# Designing a minibinder for an HTH arsR-type domain-containing protein

The target is an HTH arsR-type domain-containing protein from Acidihalobacter aeolianus.

Target sequence: MSRALKSLAHPLRLALLDTLGDKEMSTKELQQQVGSTQQNVLQHLGILHDGGWVARRRIGPSYIYRANTTGTTEVYELIKDIIYPS

Starting binder sequence: SIYDIVLKLIKVLVKILKKHGFNSKIVKKVLKGLKNIRKVYKNKKDPKKFMKIIVVAVIVKLAEYNDDDDDEEKIEEIFDELEEEVDKIVKDD

Here is the predicted structure of the unmutated complex.
């Protein structure tokens, strides 16, 4: 639990999860949506992956990411409710 | 008593942030950025988990105000100290 929560403790990582939602997206698509470098996005996706918040698979030359649906959405939504005005 | 636990956490948050060199203006901005604690608090099924969620929110707000890449280790240290203090608050109850 503590490692999983620590992996959410960055604004770009929250933005990546928010951008993913229920979708599957490549690293390049995520990079374009959050306005960061490919290297930085890959680093933060790795942290999210190790924390159990995203899954990835390879399709051709690209990795495709999706948010894990098991048990994590409520924690993420509570964090957003605290930080961002309604 | 859940109000007492949240007050203890807020006091510890202020203490630890000031210990790590964040001035009162930054500390106030971080705490003001947590506008919806009362709404989220109404869902009181697990006070330890709720306090850890507050800690995550504080760290996210700190990272928004601190763009320096060298601060990643400092922010991780603050997270670990805050998490340890959450455990102490819950254990004393």
């Amino acid at each position: 639990m503590s490692r999983a929560l620590k992996s959410l403790a960055h604004p770009l990582r929250l933005a990546l999860l928010d951008t993913l939602g229920d979708k599957e997206m490549s690293t390049k698509e995520l990079q374009q949506q959050v306005g960061s470098t490919q290297q930085n996005v890959l680093q933060h996706l790795g942290i999210l992956h190790d924390g159990g918040w995203v899954a990835r698979r390879r399709i051709g030359p690209s990795y495709i990411y999706r948010a894990n649906t098991t048990g994590t959405t409520e924690v993420y939504e509570l964090i957003k409710d605290i930080i961002y005005p309604s | 008593s859940i109000y007492d636990i949240v007050l203890k956490l807020i006091k510890v948050l202020v203490k630890i942030l000031k210990k790590h060199g964040f001035n009162s203006k930054i500390v106030k901005k971080v705490l003001k950025g947590l506008k919806n604690i009362r709404k989220v608090y109404k869902n009181k099924k697990d006070p330890k988990k709720f306090m850890k969620i507050i800690v995550v929110a504080v760290i996210v707000k700190l990272a928004e105000y601190n763009d320096d890449d060298d601060d990643e280790e400092k922010i991780e240290e603050i997270f670990d100290e805050l998490e340890e203090e959450v455990d102490k608050i819950v254990k004393d109850d």

Every structure here is predicted, and every binding outcome is computed from those structures rather than measured.

## Binder helices 3, 4 and 5

Problem. The first mutant has tyrosine in place of the binder's Asn36, which grazes target Asp81 and Pro85, and leucine in place of Glu83, which rests on target Ser2. Is it likely to strengthen binding?

Solution. No, it probably weakens it, so the starting design remains the running best. Tyr36 settles on target Pro85 while Leu83 only brushes Ser2, a trade that does not clearly explain the loss.

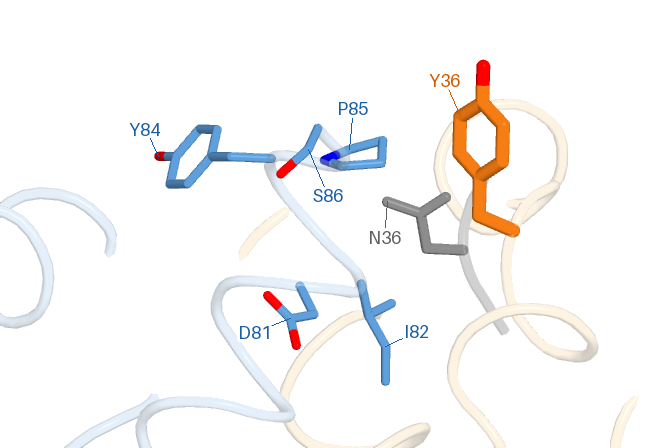
Tyrosine in place of Asn36 near target Asp81 and Pro85, with the old side chain gray, the new one orange and target residues blue. The close-ups each come from a single predicted structure, whose polar contacts are dashed; some don't hold up in repeat predictions, and the text doesn't count them.

Problem. Binder Val60 sits against target Ala9, His10, Pro11, Leu14 and Ile83, and Glu76 forms a salt bridge with target Lys6. Any predicted penalty from phenylalanine in place of Val60, alanine in place of Glu76 and glutamine in place of Glu83?

Solution. Yes, a large one, and no reliable complex emerges. The ring may crowd the site that held valine, though losing charge near target Lys6 could also matter.

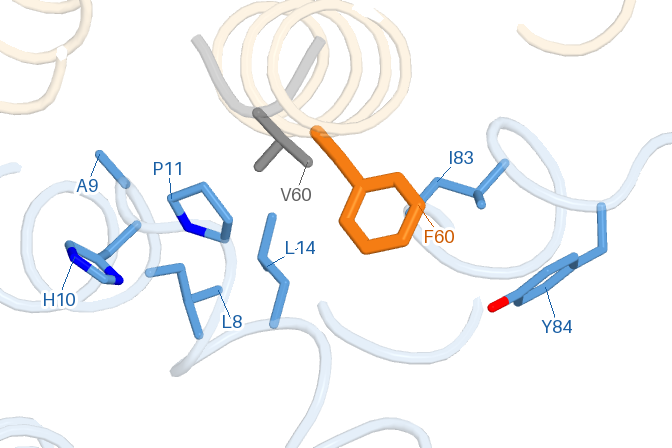
Phenylalanine in place of Val60, with target Ala9, His10, Pro11, Leu14 and Ile83.

Problem. Evaluate arginine in place of Ile59, which contacts target Ala9, plus glutamate in place of Asp80, which pairs with target Lys6: better binder, worse binder, or equivalent?

Solution. A far worse binder is predicted, with no dependable placement on the target. Glutamate preserves the charge, so suspicion leans toward arginine, a long cation on a small nonpolar contact and close to target Lys6.

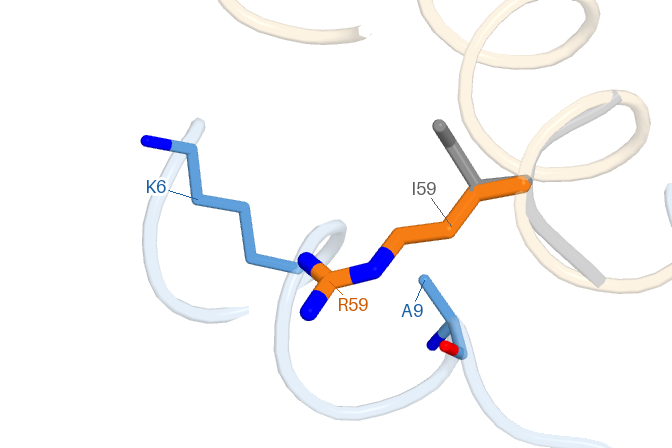
Arginine in place of Ile59, with target Lys6 and Ala9.

Problem. Binder Lys52 lies on target Leu5, and Ala57 on target Ile82 and Ile83. Which direction does predicted binding move with histidine in place of Lys52, leucine in place of Ala57 and arginine in place of Val60?

Solution. Steeply downward, and the model cannot dock the mutant with confidence. Burying arginine in a largely nonpolar site would be costly, and leucine may not fit where alanine did.

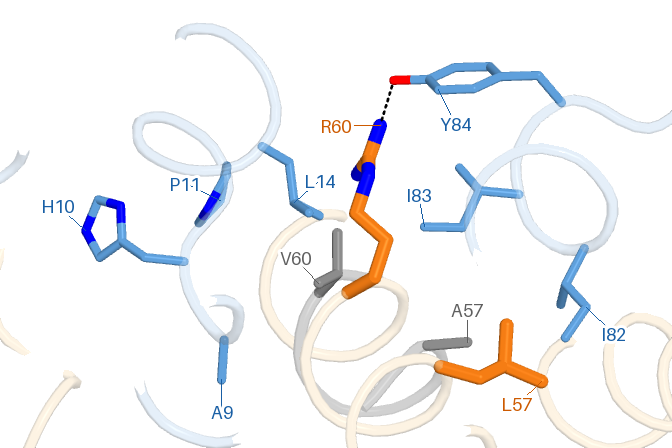
Arginine in place of Val60 and leucine in place of Ala57, with target Pro11, Leu14, Ile82 and Ile83.

Problem. Binder Leu34 contacts target Ile82, Lys49 skims target Val75, and Glu64 lies on target Pro11. What's the verdict on phenylalanine in place of Leu34, tryptophan in place of Lys49 and valine in place of Glu64?

Solution. Neutral: predicted binding is about unchanged, and the starting design stays. Phe34 and Val64 keep the old partners, and Trp49 reaches target Met1 and Leu78. Extra nonpolar contact evidently guarantees nothing.

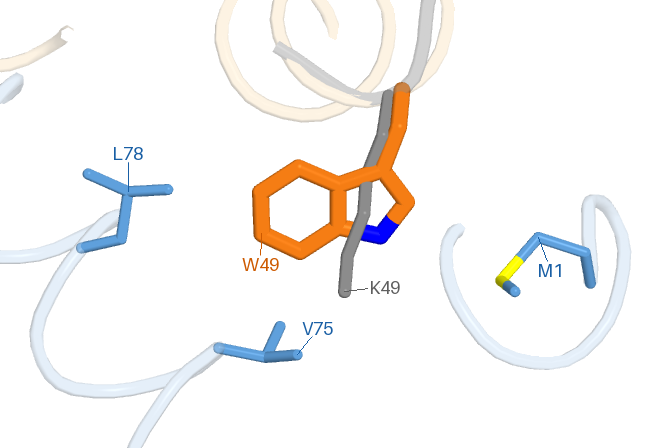
Tryptophan in place of Lys49, with target Met1, Val75 and Leu78.

Problem. Take leucine in place of Lys45, a loop residue with no stable target partner, and methionine in place of Glu64, beside target Pro11. Is this pair likely to strengthen binding?

Solution. Yes, likely, and both substitutions enter the running best. Leu45 lightly touches target Leu78, while Met64 spans target Pro11 and Tyr84. Flexible, uncharged methionine plausibly suits these rings, with more reach than valine, though leucine may share the credit.

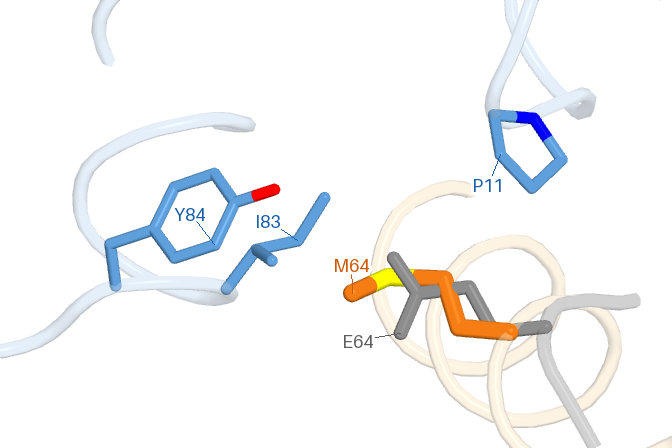
Methionine in place of Glu64, with target Pro11, Ile83 and Tyr84.

## The Gly33 loop and the helical face

Problem. Binder Gly33 grazes target Ile82, and Tyr41 has no lasting target contact. Any predicted penalty from lysine in place of each?

Solution. Yes, a penalty. Neither lysine engages the target. Contacts appear elsewhere, including a salt bridge from binder Glu72 to target Arg13, but Ala57 leaves target Ile83 and Ile59 leaves target Ala9. Perhaps the loop needs glycine's flexibility to seat the helices.

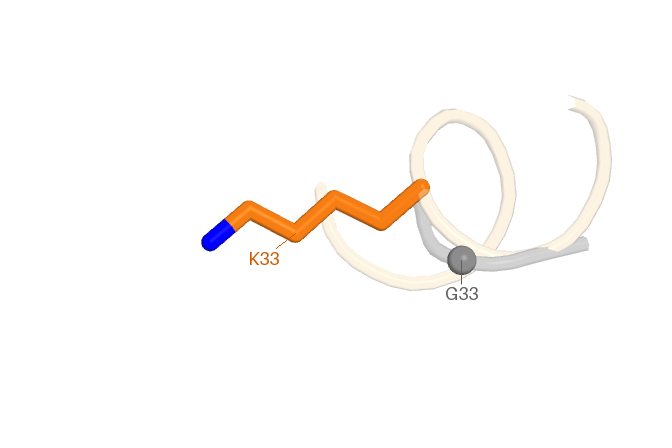
Lysine in place of Gly33, with the old binder laid onto the new pose and no target residue near enough to draw.

Problem. Ala57 fits against target Ile82 and Ile83, while binder Glu83 now hydrogen-bonds to target Ser2. Evaluate lysine in place of Ala57 with aspartate in place of Glu83: better, worse, or equivalent?

Solution. Far worse, by prediction. Asp83 keeps the hydrogen bond. Lys57 contacts target Ile82 and bonds to its backbone but loses target Ile83, as does binder Lys61. Together with the earlier leucine mutant, this suggests little room at position 57.

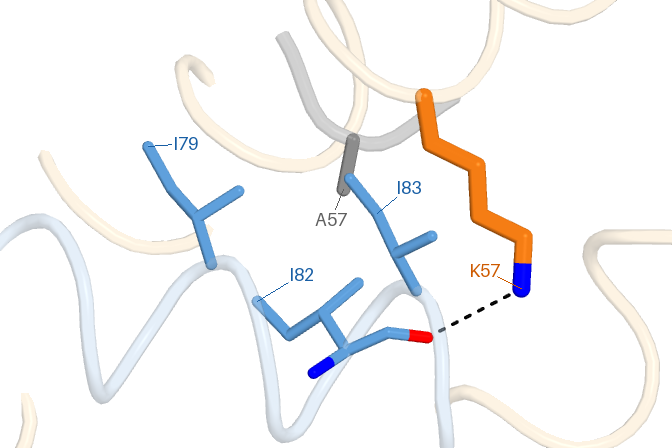
Lysine in place of Ala57, with target Ile79, Ile82 and Ile83.

Problem. Ile59 covers target Ala9, and Glu76 pairs with target Lys6. Which way does modelled binding move with valine in place of Ile59 and lysine in place of Glu76?

Solution. Downward. The shorter valine hardly reaches Ala9, and Lys76 has no stable partner. Trading an attraction to target Lys6 for a like charge is a plausible cause, as is the thinner packing.

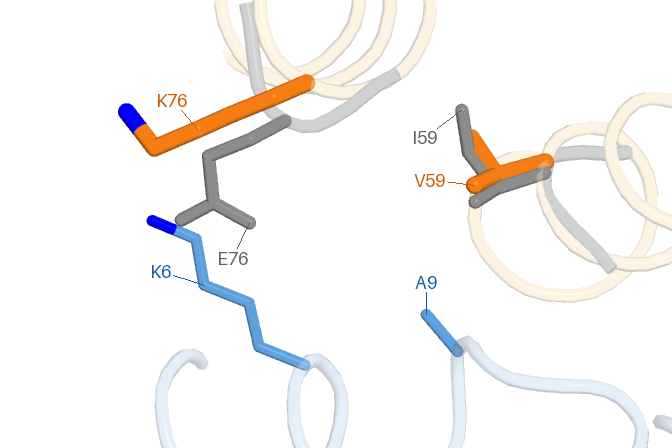
Valine in place of Ile59 and lysine in place of Glu76, with target Lys6 and Ala9.

Problem. Gly33 skims target Ile82, Lys49 skims target Met1 and Val75, and Ile53 lies on target Val75, Leu78 and Ile79. What's the verdict on arginine in place of Gly33, glutamate in place of Lys49 and alanine in place of Ile53?

Solution. Unfavourable, with weaker predicted binding. Arg33 reaches target Pro85, Glu49 only brushes Met1, and Ala53 keeps Leu78 and Ile79. Binder Leu45 and Phe50 move onto Val75 and Leu78, apparently compensating, so the smaller residue at 53 need not be the cause.

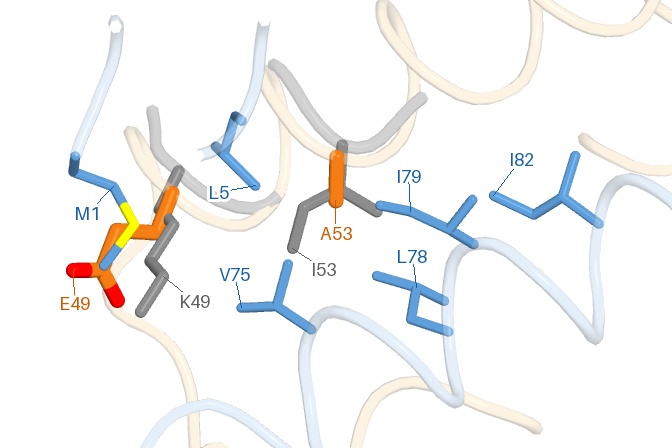
Alanine in place of Ile53 and glutamate in place of Lys49, with target Met1, Val75, Leu78 and Ile79.

Problem. Val40 contacts target Asp81, Val60 fills the site by target Pro11 and Leu14, and Glu76 pairs with target Lys6. Is glycine in place of Val40, with alanine in place of Val60 and glutamine in place of Glu76, likely to strengthen binding?

Solution. No, it probably weakens it greatly, and no credible pose is found. Alanine may underfill its site, glycine may loosen helix 3, and glutamine cannot form a salt bridge.

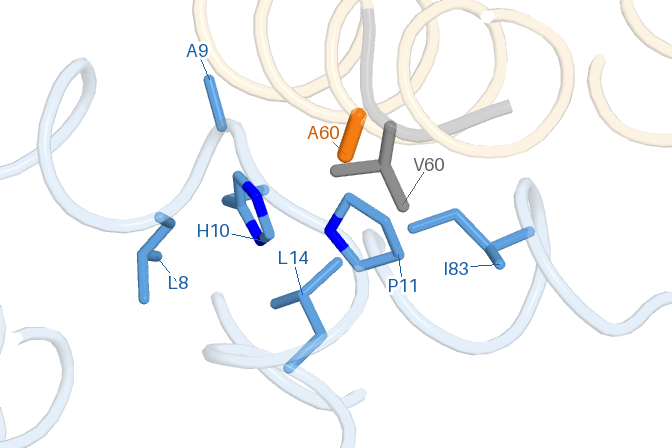
Alanine in place of Val60, with target Ala9, His10, Pro11, Leu14 and Ile83.

Problem. Gly33 grazes target Ile82, and Lys42 grazes target Glu74. Any predicted penalty from tyrosine in place of each?

Solution. Yes, a penalty. Tyr33 hydrogen-bonds to the backbone of target Ile82, but Tyr42 finds no partner and Val40 leaves target Asp81. The new bond may not repay the loss of glycine's backbone freedom.

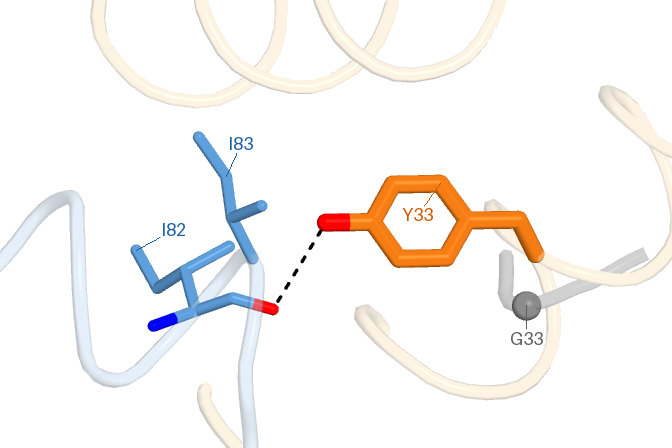
Tyrosine in place of Gly33 near target Ile82 and Ile83, with the old binder laid onto the new pose.

Problem. Leu34 now only brushes target Ile82, while Val56 nestles among target Leu5, Leu8, Ala9 and Ile79. Evaluate phenylalanine in place of Leu34 with isoleucine in place of Val56: better, worse, or equivalent?

Solution. A worse binder is expected. Phe34 presses on Ile82 and Ile56 keeps valine's partners, while Glu76 packs less against target Lys6. Phe34 appeared in a neutral mutant earlier, so crowding at 56 is a reasonable but unproven guess.

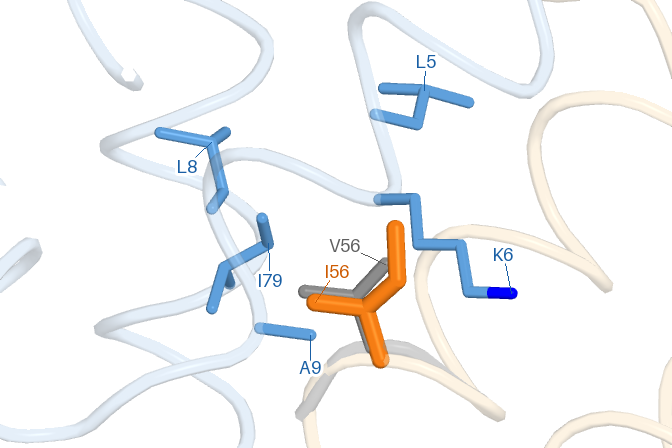
Isoleucine in place of Val56, with target Leu5, Leu8, Ala9 and Ile79.

## Binder helix 5 and target Lys6

Problem. Binder Val30 has no regular target contact, and Phe79 lies over target Lys6 and Ala9. Which direction does predicted binding move with isoleucine in place of Val30 and alanine in place of Phe79?

Solution. Downward. Neither new residue holds the target, and Glu76 and Asp80 lose their salt bridges to Lys6, although Val56 and Glu83 pick up target Met1. The ring may help position Lys6 for its acidic partners.

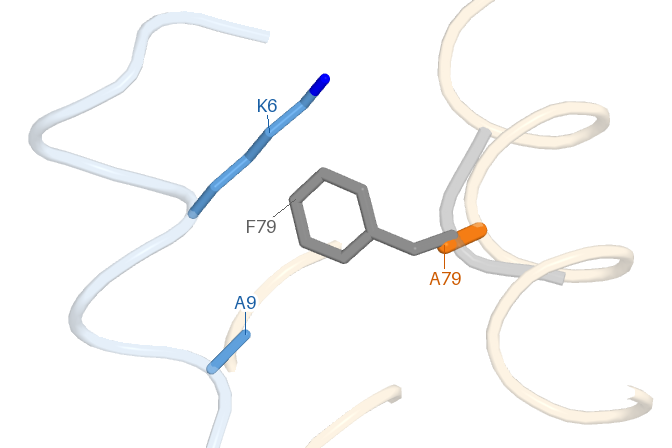
Alanine in place of Phe79, with target Lys6 and Ala9.

Problem. Glu76 both packs against and pairs with target Lys6, and Glu83 bonds to target Ser2. What's the verdict on aspartate in place of Glu76 and leucine in place of Glu83?

Solution. Neutral, with predicted binding about the same, so neither is kept. Asp76 retains the salt bridge, while Leu83 scarcely touches Ser2. Charge seems to matter more than length at 76, and the Ser2 bond looks dispensable.

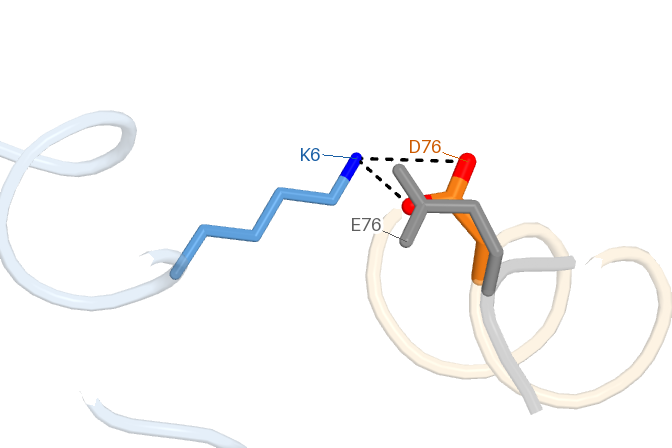
Aspartate in place of Glu76, with target Lys6.

## Binder helix 4 and its surroundings

Problem. Lys52 now just skims target Leu5, and Val60 occupies the site by target Pro11 and Leu14. Is glutamate in place of Lys52, with isoleucine in place of Val60, likely to strengthen binding?

Solution. Yes, likely, and both join the running best. Ile60 keeps valine's partners, and Glu52, Val55 and Val56 contact target Met1, though Met64 trades target Tyr84 for Ile83. Isoleucine may fill the site more snugly without phenylalanine's bulk, and glutamate may suit the target's positively charged N-terminus. Their contributions cannot be separated.

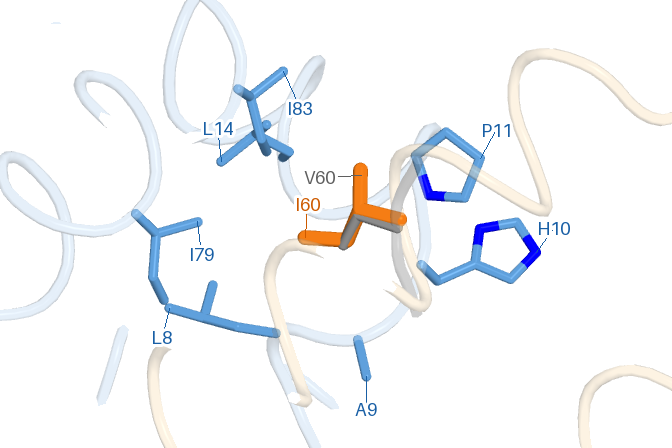
Isoleucine in place of Val60, with target Ala9, His10, Pro11, Leu14 and Ile83.

Problem. Gly33 lightly touches target Ile82 and Pro85, and Lys42 now has no steady partner. Any predicted penalty from lysine in place of Gly33 and tyrosine in place of Lys42?

Solution. Yes, a penalty. Neither new side chain engages the target, so contacts explain little. Every mutant lacking Gly33 has fallen behind, which hints at a role in loop shape.

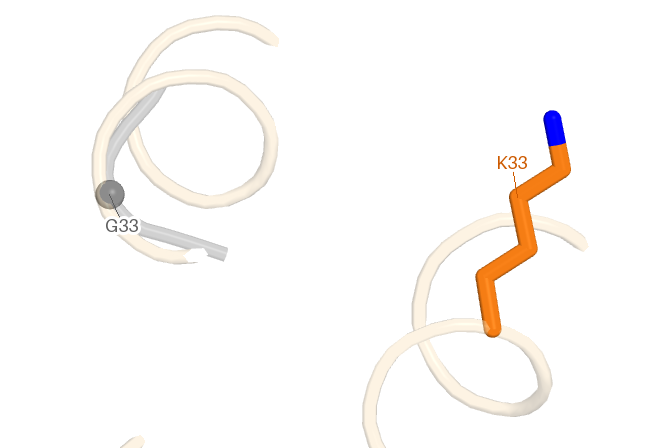
Lysine in place of Gly33, with the old binder laid onto the new pose and no target residue within drawing range.

Problem. Binder Asp4 and Ser24 make no stable target contact, while Ile53 rests on target Val75 and Leu78. Evaluate arginine in place of Asp4, glutamate in place of Ser24 and glycine in place of Ile53: better, worse, or equivalent?

Solution. A better binder is predicted, and all three enter the running best. Arg4 and Glu24 stay off the target, and Gly53 only grazes it. However, binder Leu34, Ile37 and Leu45 now pack on target Ile82, Leu78 and Val75, respectively. Removing bulk may let these neighbours close in. Alanine at 53 also drew neighbours in, but with different companion substitutions that mutant lost ground, so glycine's own contribution is uncertain.

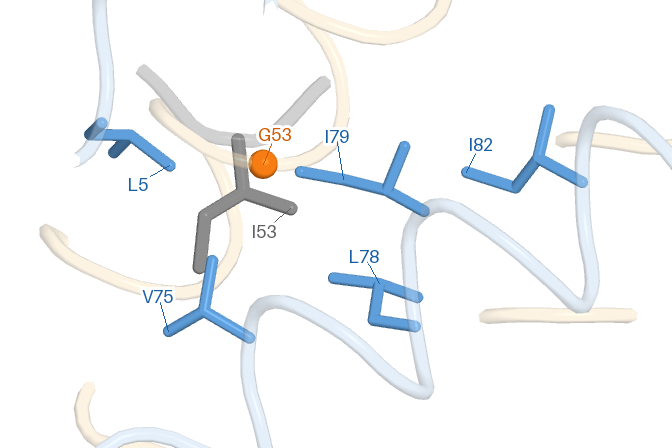
Glycine in place of Ile53, with target Val75, Leu78 and Ile79.

Problem. Lys42 remains without a partner, and Lys61 lies along target Ile82 and Ile83. Which way does predicted binding move with tyrosine in place of Lys42 and leucine in place of Lys61?

Solution. Nowhere; it stays about flat, and neither is kept. Tyr42 finds no partner, and Leu61 holds only Ile83. Lysine's long hydrocarbon stem probably already supplies the nonpolar contact needed here.

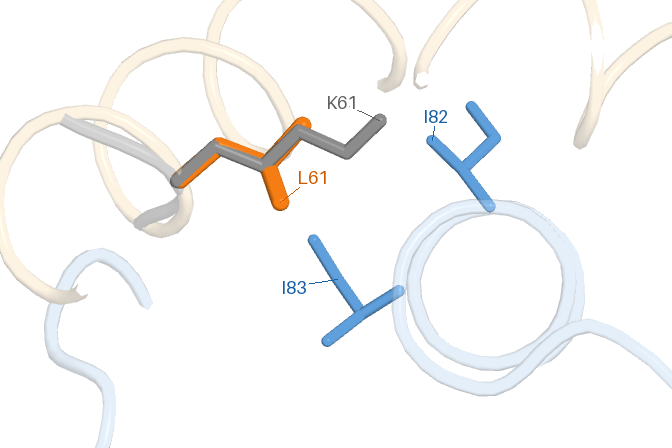
Leucine in place of Lys61, with target Ile82 and Ile83.

## The whole interface

The overall best design carries Arg4, Glu24, Leu45, Glu52, Gly53, Ile60 and Met64. It is predicted to bind far better than the starting design, with a confidently modelled interface.

Final sequence: SIYRIVLKLIKVLVKILKKHGFNEKIVKKVLKGLKNIRKVYKNKLDPKKFMEGIVVAVIIKLAMYNDDDDDEEKIEEIFDELEEEVDKIVKDD

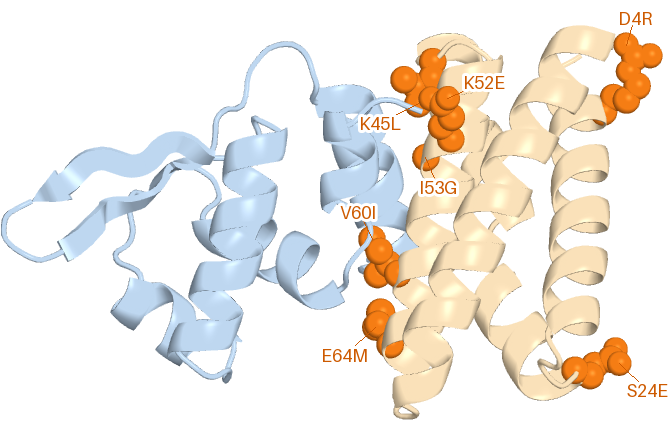
The final complex, with the target pale blue, the binder pale orange and side chains that differ from the start as orange spheres.

The predictions favor a closely fitted, mostly nonpolar face on binder helix 4. They point to valine at 56 against target Leu5, Leu8, Ala9 and Ile79, and a small residue at 57 against target Ile82 and Ile83. Position 60 suits a medium branched side chain against target Ala9, His10, Pro11, Leu14 and Ile83, with methionine at 64 over target Pro11.

Along the target's C-terminal helix, the favored arrangement has glycine at 53, with binder Leu34, Ile37, Leu45 and Phe50 supplying the packing and Tyr41 hydrogen-bonding to target Asp81 and nearby backbone. At the other end, Glu52 contacts target Met1 and Leu5. Target Lys6 appears to want Phe79 beside it and an acidic partner, which in the final model is binder Glu83.

Since substitutions came in groups, the cautions are inferences. The predictions argue against replacing Gly33, enlarging 56 or 57, putting a bulky, charged or tiny residue at 60, removing the ring at 79, and placing positive charge at 59 or 76 near target Lys6.